Mutating an antibody against chloroplast IF-1

The starting design is an antibody Fv whose loops rest against the strands of chloroplast translation initiation factor IF-1 from flowering plants. Every structure and binding outcome here is a computer prediction, not a laboratory measurement.

Target: MKEQKWVHEGLITESLPNGMFRVRLDNEDLILGYISGRIRRSFIRILPGDRVKIEVSRYDSTRGRIIYRLRNKDSND

Starting design: VH: QVQLQESGPGLVKPSETLSLTCTVSGSSISSYNWHWVRQPPGKGLEGLGVILPRGKTYYNSALMSRVTISKDNSKSQVSLKMSSLTAADTAVYYCARGEEIFVPDVWGQGTTVTVSS VL: DIQMTQSPSSLSASLGDRVTISCSASQGLYGLLNWYQQKPDGTVKLLIYYANNLHSGVPSRFSGSGSGTDYTLTISSLQPEDIATYYCQQGLRVPLTFGGGTKLEIK

Backbone model:
Amino acid sequence: MKEQKWVHEGLITESLPNGMFRVRLDNEDLILGYISGRIRRSFIRILPGDRVKIEVSRYDSTRGRIIYRLRNKDSND
Amino acid sequence: QVQLQESGPGLVKPSETLSLTCTVSGSSISSYNWHWVRQPPGKGLEGLGVILPRGKTYYNSALMSRVTISKDNSKSQVSLKMSSLTAADTAVYYCARGEEIFVPDVWGQGTTVTVSS
Amino acid sequence: DIQMTQSPSSLSASLGDRVTISCSASQGLYGLLNWYQQKPDGTVKLLIYYANNLHSGVPSRFSGSGSGTDYTLTISSLQPEDIATYYCQQGLRVPLTFGGGTKLEIK
Repeated sequence: MKEQKWVHEGLITESLPNGMFRVRLDNEDLILGYISGRIRRSFIRILPGDRVKIEVSRYDSTRGRIIYRLRNKDSND
Repeated sequence: QVQLQESGPGLVKPSETLSLTCTVSGSSISSYNWHWVRQPPGKGLEGLGVILPRGKTYYNSALMSRVTISKDNSKSQVSLKMSSLTAADTAVYYCARGEEIFVPDVWGQGTTVTVSS
Repeated sequence: DIQMTQSPSSLSASLGDRVTISCSASQGLYGLLNWYQQKPDGTVKLLIYYANNLHSGVPSRFSGSGSGTDYTLTISSLQPEDIATYYCQQGLRVPLTFGGGTKLEIK
């Protein structure tokens, strides 16, 4: 069975342990986000306040994979 | 020192609306998350919902049609309203602060609410 | 909702004993598990947040561990003031859900 995935946009609201994040999707849902290998290899730092694209499986809609940082908000870095 | 004090009626009748107030001292309420949690007699803790700094609320889905959480930053107050009360709503009600959204780290003393004819 | 199961439901131990309390979740929590102490008078305090972080002002005899679905709270040397009911709570999603509690008494 081929897994179906949806890409959402959201806001990083909190940094969590072990490289995880609380993400508020544009539909207001709060989900757990983890960074993709692509983001990790690019040395992109994800911070609260950043907007992201997050890939969410229809199998588990409570967490997703952060695949893209839409806007660099590193003025506090 | 942050202190949370719940207040409200101790006895309410079925079908009425419960109104509880959490008064906060020693901390701003505008930058924190605020929880309401209850404990029925002899049972465990049940989360009712949370209000975030900007006013967004998230509720226990089993209760969300009956529960409203609000706050008044100028009065340092967080409020719970619960409509259509039944005996099953008899519990100790707590307010709690969360620096992190899902980590209630400072709790009030709790206030007992009995729903009875 | 995420279901939380605690064991044992009650426990009796001697002063100075090492006490462990277990918590199991119906799905992986990614370390987002908190522990609380409820005193007999109803006072609730946070002990441990995110599995293993000691909250400010909590005695160092308390510690937490675990990952995935399985977590433990340890009291290294039981003290008289530790008479309480202990609750785990998942911090992954709404609604907040708690374990059923472990009532700890001293022999």

Binder residues are marked HC (heavy chain) or LC (light chain) and numbered sequentially along each chain. LC Tyr30, Leu32 and Tyr50 cover a largely hydrophobic patch formed by target Leu16, Pro17, Met20 and Leu32. Target Arg22 hydrogen-bonds to the backbone of LC Gly91 and Leu92, while the HC meets target Glu14, Arg22, Glu28 and Leu30. Each mutant is built from, and compared with, the best design so far: the incumbent.

Binding-wise, the mutant with HC Tyr58His and Phe102Leu is predicted to be impaired. Histidine still touches target Leu30 but loses tyrosine's hydrogen bond to the backbone of target Glu28. Leucine keeps phenylalanine's contact with target Arg22 but falls short of Leu30. Either loss could matter.

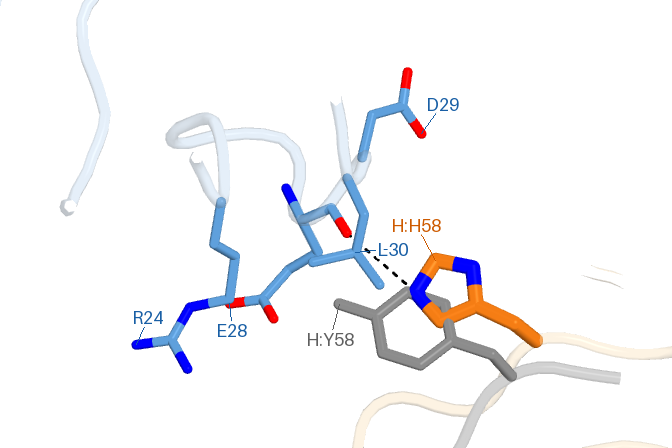
HC Tyr58His beside target Glu28 and Leu30, with the old side chain gray, the new one orange and target residues blue. In every panel, a dashed line is a polar contact in that particular model; the text counts only contacts that most of the models share.

When introduced together, HC Phe102Arg and LC Leu32Phe, Tyr50Trp and Gly91Ser greatly impair predicted binding. No reliable pose emerges, so we can only infer causes: the new arginine may repel target Arg22, and larger rings may crowd target Leu16.

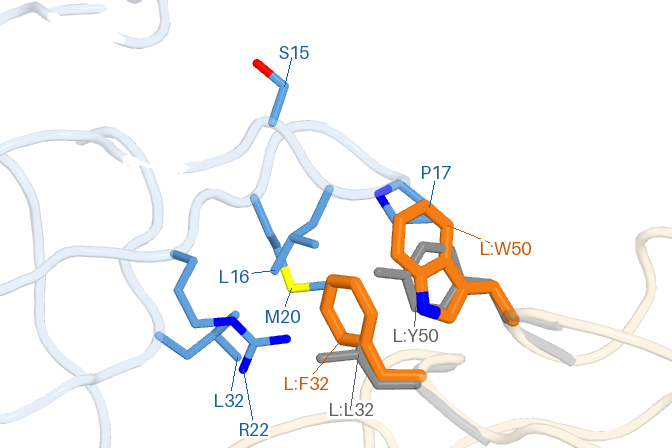
LC Tyr50Trp and Leu32Phe, laid onto the earlier pose near target Leu16, Pro17 and Met20.

HC Phe102Met with LC Gly91Ala leaves the antibody a stronger predicted binder, and this becomes the incumbent. Methionine lies against target Arg22 without reaching Leu30, so that contact appears dispensable. Alanine preserves the backbone hydrogen bond to target Arg22 and, being less flexible than glycine, may steady its loop.

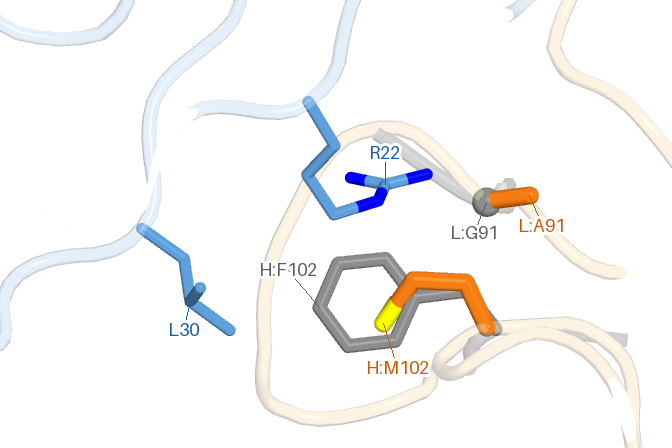
HC Phe102Met and LC Gly91Ala with target Arg22 and Leu30.

Predicted affinity after HC Arg54Leu and Tyr58Trp is sharply reduced. Leucine gives up arginine's contact with target Asp77 and finds no lasting replacement. Tryptophan shifts to target Asp29, abandoning both the Glu28 hydrogen bond and the Leu30 contact.

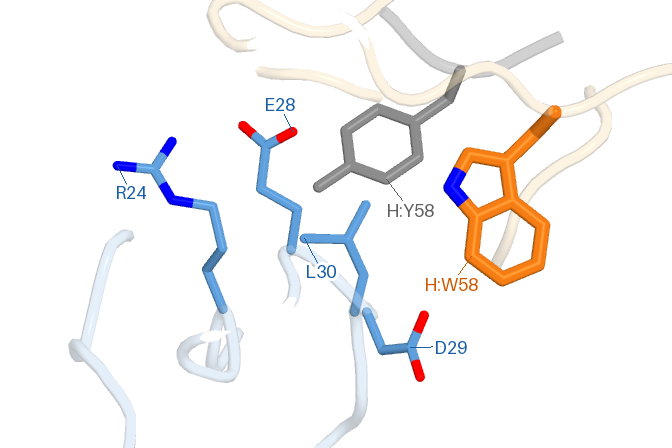
HC Tyr58Trp near target Glu28, Asp29 and Leu30.

The next change is HC Tyr58Pro with LC Tyr30Leu, and the modelled hold is much looser. Proline touches target Leu30 but cannot donate the hydrogen bond to Glu28. Where LC Tyr30 spans target Met20, Leu32 and Arg63, hydrogen-bonding to the last, leucine reaches only Met20. A new contact between LC Leu32 and target Leu32 evidently does not compensate.

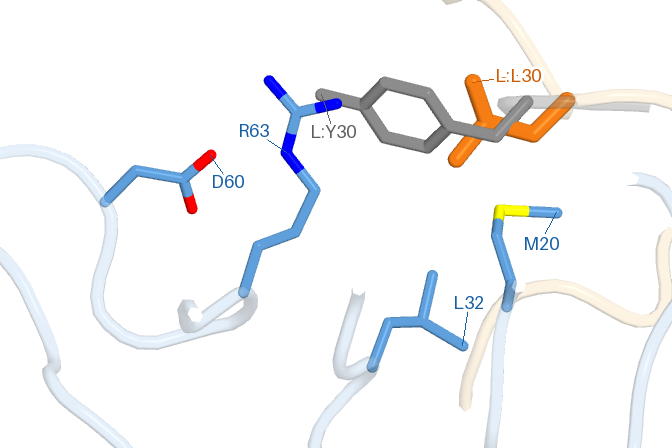
LC Tyr30Leu near target Met20, Leu32 and Arg63.

If you make HC Arg54Lys and Ile101Leu, predicted binding stays about put, and the incumbent remains. Lysine loses target Asp77, leucine stops packing against target Glu14, and HC Met102 slips off target Arg22. The backbone hydrogen bond from HC position 101 to target Glu14 survives, but the contacts do not explain why the losses cost so little.

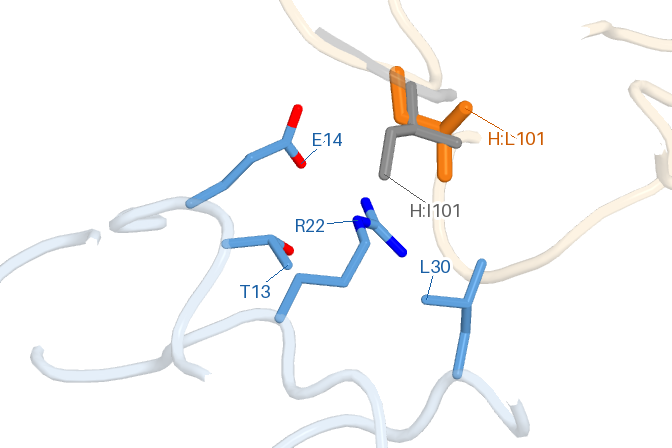
HC Ile101Leu near target Glu14 and Arg22.

Binding-wise, the mutant with HC Lys56Leu and LC Val94Pro is predicted to be improved, and it takes over as incumbent. Leucine stays against target Glu28, though without lysine's salt bridge. Proline settles onto target Leu30, whereas valine had no consistent partner. That added hydrophobic contact is a plausible cause, although neither mutation is tested alone.

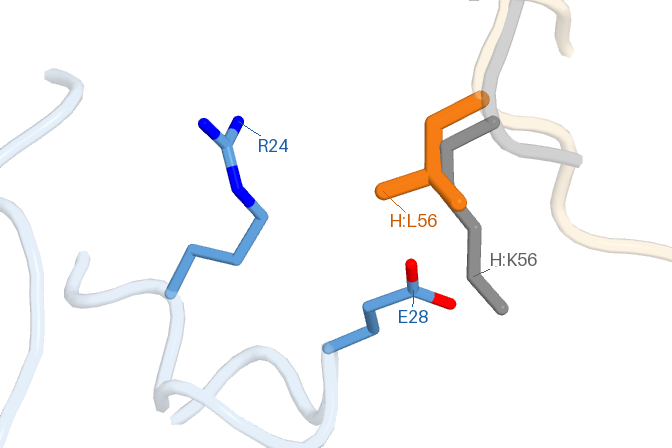
HC Lys56Leu near target Arg24 and Glu28.

Introduced together, HC Leu56Tyr, Tyr58His and Glu100Gly and LC Tyr50Phe severely impair computed binding. HC position 56 and LC position 50 keep their partners, and HC Ile101 and LC Leu32 gain hydrophobic contacts. But histidine again loses the bond to target Glu28, and HC Met102 leaves target Arg22. Glycine removes a like charge near target Glu14, along with most of the contact there.

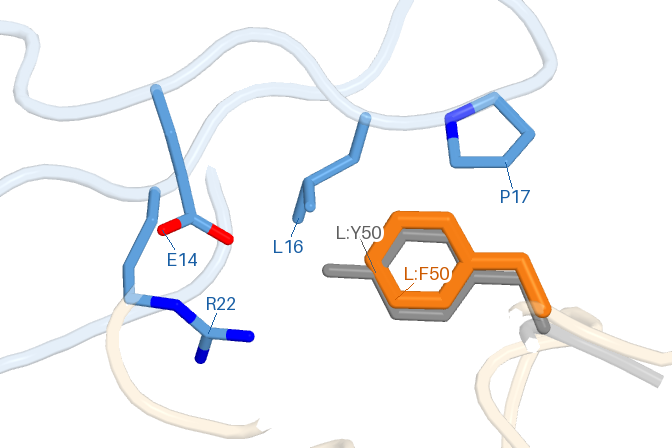
LC Tyr50Phe near target Leu16 and Pro17.

HC Tyr58Phe with LC Tyr30Phe, Leu32Pro and Tyr50Trp leaves a far weaker predicted binder. Lacking a hydroxyl, HC Phe58 cannot bond to the target's Glu28 backbone. LC Phe30 retains only target Arg63, and proline lets go of target Leu16. Tryptophan adds target Met20 to its position's contacts, apparently too little to offset the losses.

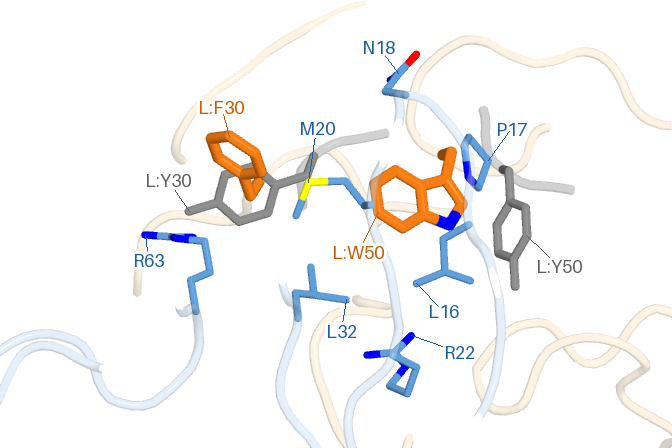
LC Tyr50Trp and Tyr30Phe near target Leu16, Pro17, Met20 and Arg63.

Expected affinity after LC Tyr50Arg and Arg93Tyr is greatly reduced. The new tyrosine touches target Thr62 just as its predecessor does. LC Arg50 keeps target Pro17 but loses Leu16, and HC Glu100 no longer rests against target Glu14. A charged side chain probably makes a poor cover for the hydrophobic patch.

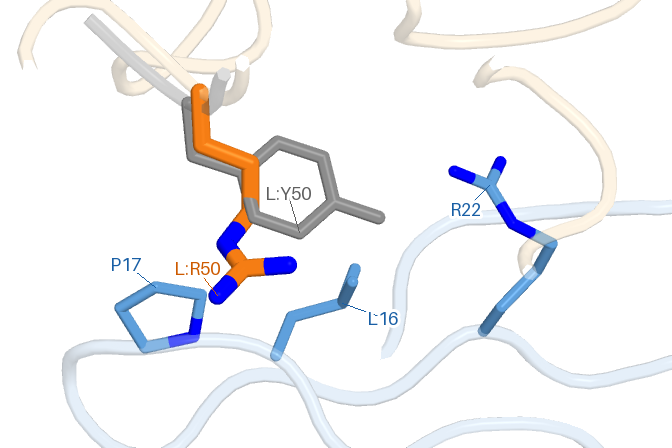
LC Tyr50Arg near target Leu16, Pro17 and Arg22.

With HC Glu100Arg and LC Tyr30Asp, the modelled hold is far looser. On paper, both offer complementary charges, to target Glu14 and Arg63 respectively, yet the complex cannot be placed with confidence. Stripping the aromatic ring from target Met20 and Leu32 may outweigh any attraction.

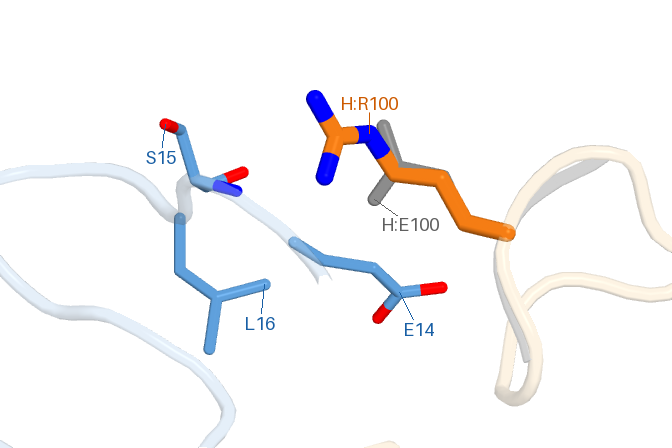
HC Glu100Arg, laid onto the earlier pose near target Glu14, Ser15 and Leu16.

If you make HC Leu56Ser and LC Tyr50Phe, Ala91Phe and Pro94Ile, predicted binding goes down steeply. The pose is too uncertain to read new contacts. One possibility is that phenylalanine is too bulky at LC position 91, where the backbone approaches target Arg22.

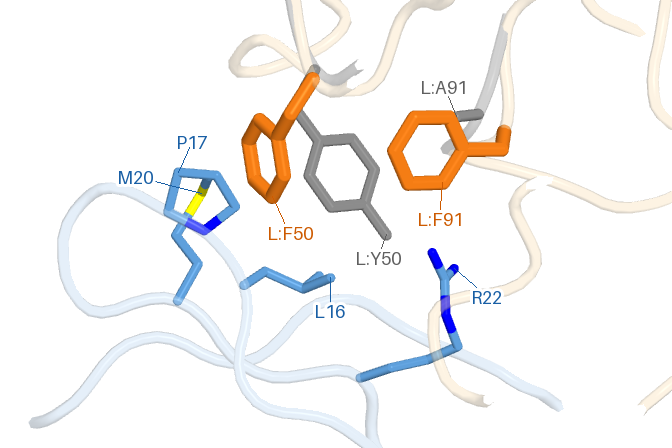
LC Tyr50Phe and Ala91Phe, laid onto the earlier pose near target Leu16, Pro17 and Arg22.

Binding-wise, the mutant with HC Met102Tyr and LC Tyr30Trp is predicted to be badly impaired. Again there is no dependable pose. Both mutations add bulk where the incumbent already meets the target, at Arg22 and around Met20, so crowding is a reasonable guess.

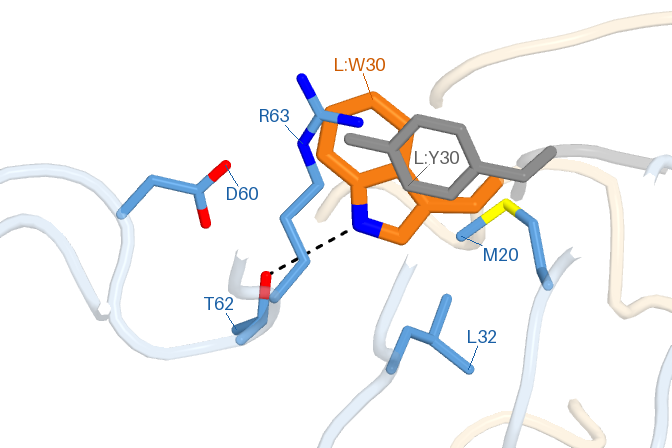
LC Tyr30Trp near target Met20, Leu32 and Arg63.

When introduced together, HC Leu52Ile, Leu56Lys and Ile101Val and LC Leu92Val improve predicted binding, giving a new incumbent. HC Val101 keeps the backbone bond to target Glu14 while its packing moves from Glu14 to Arg22. The other mutated positions keep their contacts, with HC Ile52 only grazing target Arg24. Elsewhere, HC Arg54 gains target Arg24, and LC Leu32 gains target Met20 and Leu32. The smaller valines may let the surfaces settle closer.

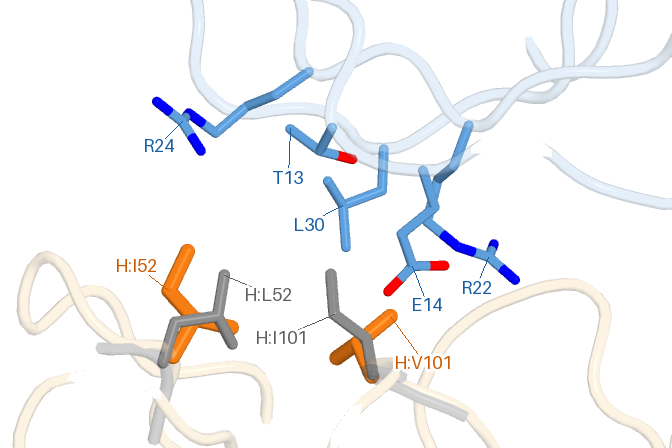
HC Ile101Val and Leu52Ile near target Glu14, Arg22 and Arg24.

HC Ile52Leu, Val101Ile and Met102Phe with LC Val92Leu leave a much weaker predicted binder. All restore starting residues. Phenylalanine regains target Leu30, but isoleucine swings from target Arg22 back to Glu14. HC Arg54 loses target Arg24 and a salt bridge to Glu28, and LC Leu32 loses target Met20. This fits the idea that bulk around target Arg22 holds neighbouring loops away.

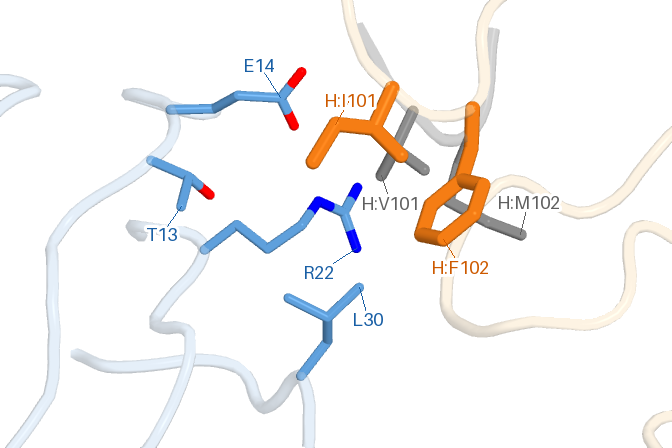
HC Val101Ile and Met102Phe near target Glu14, Arg22 and Leu30.

Computed affinity after HC Tyr58Gln and LC Arg93Ala is reduced. Glutamine misses the bond to target Glu28 and only brushes Leu30, which LC Pro94 also releases. Alanine gives up target Thr62. A new salt bridge from HC Lys56 to target Asp29 seems insufficient to make up the difference.

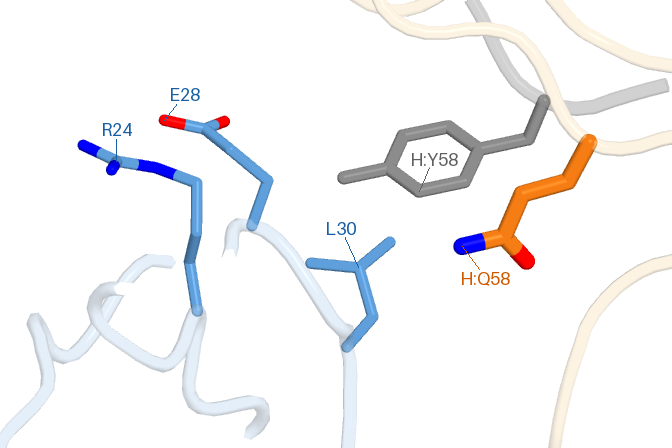
HC Tyr58Gln near target Arg24, Glu28 and Leu30.

The best design overall carries HC Leu52Ile, Ile101Val and Phe102Met with LC Gly91Ala, Leu92Val and Val94Pro, and HC position 56 is back to lysine. It is predicted to bind far better than the start, with a confidently modelled interface.

Final design: VH: QVQLQESGPGLVKPSETLSLTCTVSGSSISSYNWHWVRQPPGKGLEGLGVIIPRGKTYYNSALMSRVTISKDNSKSQVSLKMSSLTAADTAVYYCARGEEVMVPDVWGQGTTVTVSS VL: DIQMTQSPSSLSASLGDRVTISCSASQGLYGLLNWYQQKPDGTVKLLIYYANNLHSGVPSRFSGSGSGTDYTLTISSLQPEDIATYYCQQAVRPPLTFGGGTKLEIK

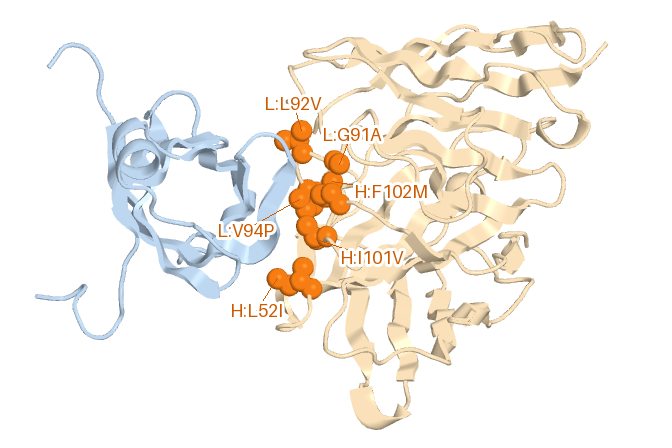
The final complex, with the target pale blue, the binder pale orange and side chains that differ from the start as orange spheres.

What does this target want? Since mutations always arrive in groups, preferences at single positions are inferences. Around target Arg22, the predictions favor compact or flexible nonpolar side chains: HC Val101 and Met102 for packing, and LC Ala91 and Val92 where the backbone makes hydrogen bonds. On target Leu30 they favor LC Pro94 and HC Tyr58, whose hydroxyl also reaches the target's Glu28 backbone, a bond no tested replacement keeps. Over the hydrophobic patch they favor keeping LC Tyr30, Leu32 and Tyr50.

HC position 56 appears more forgiving, with both leucine and lysine present in favored designs. The predictions argue against replacing those three tyrosines, putting charges on the hydrophobic patch, or pressing large rings against target Arg22.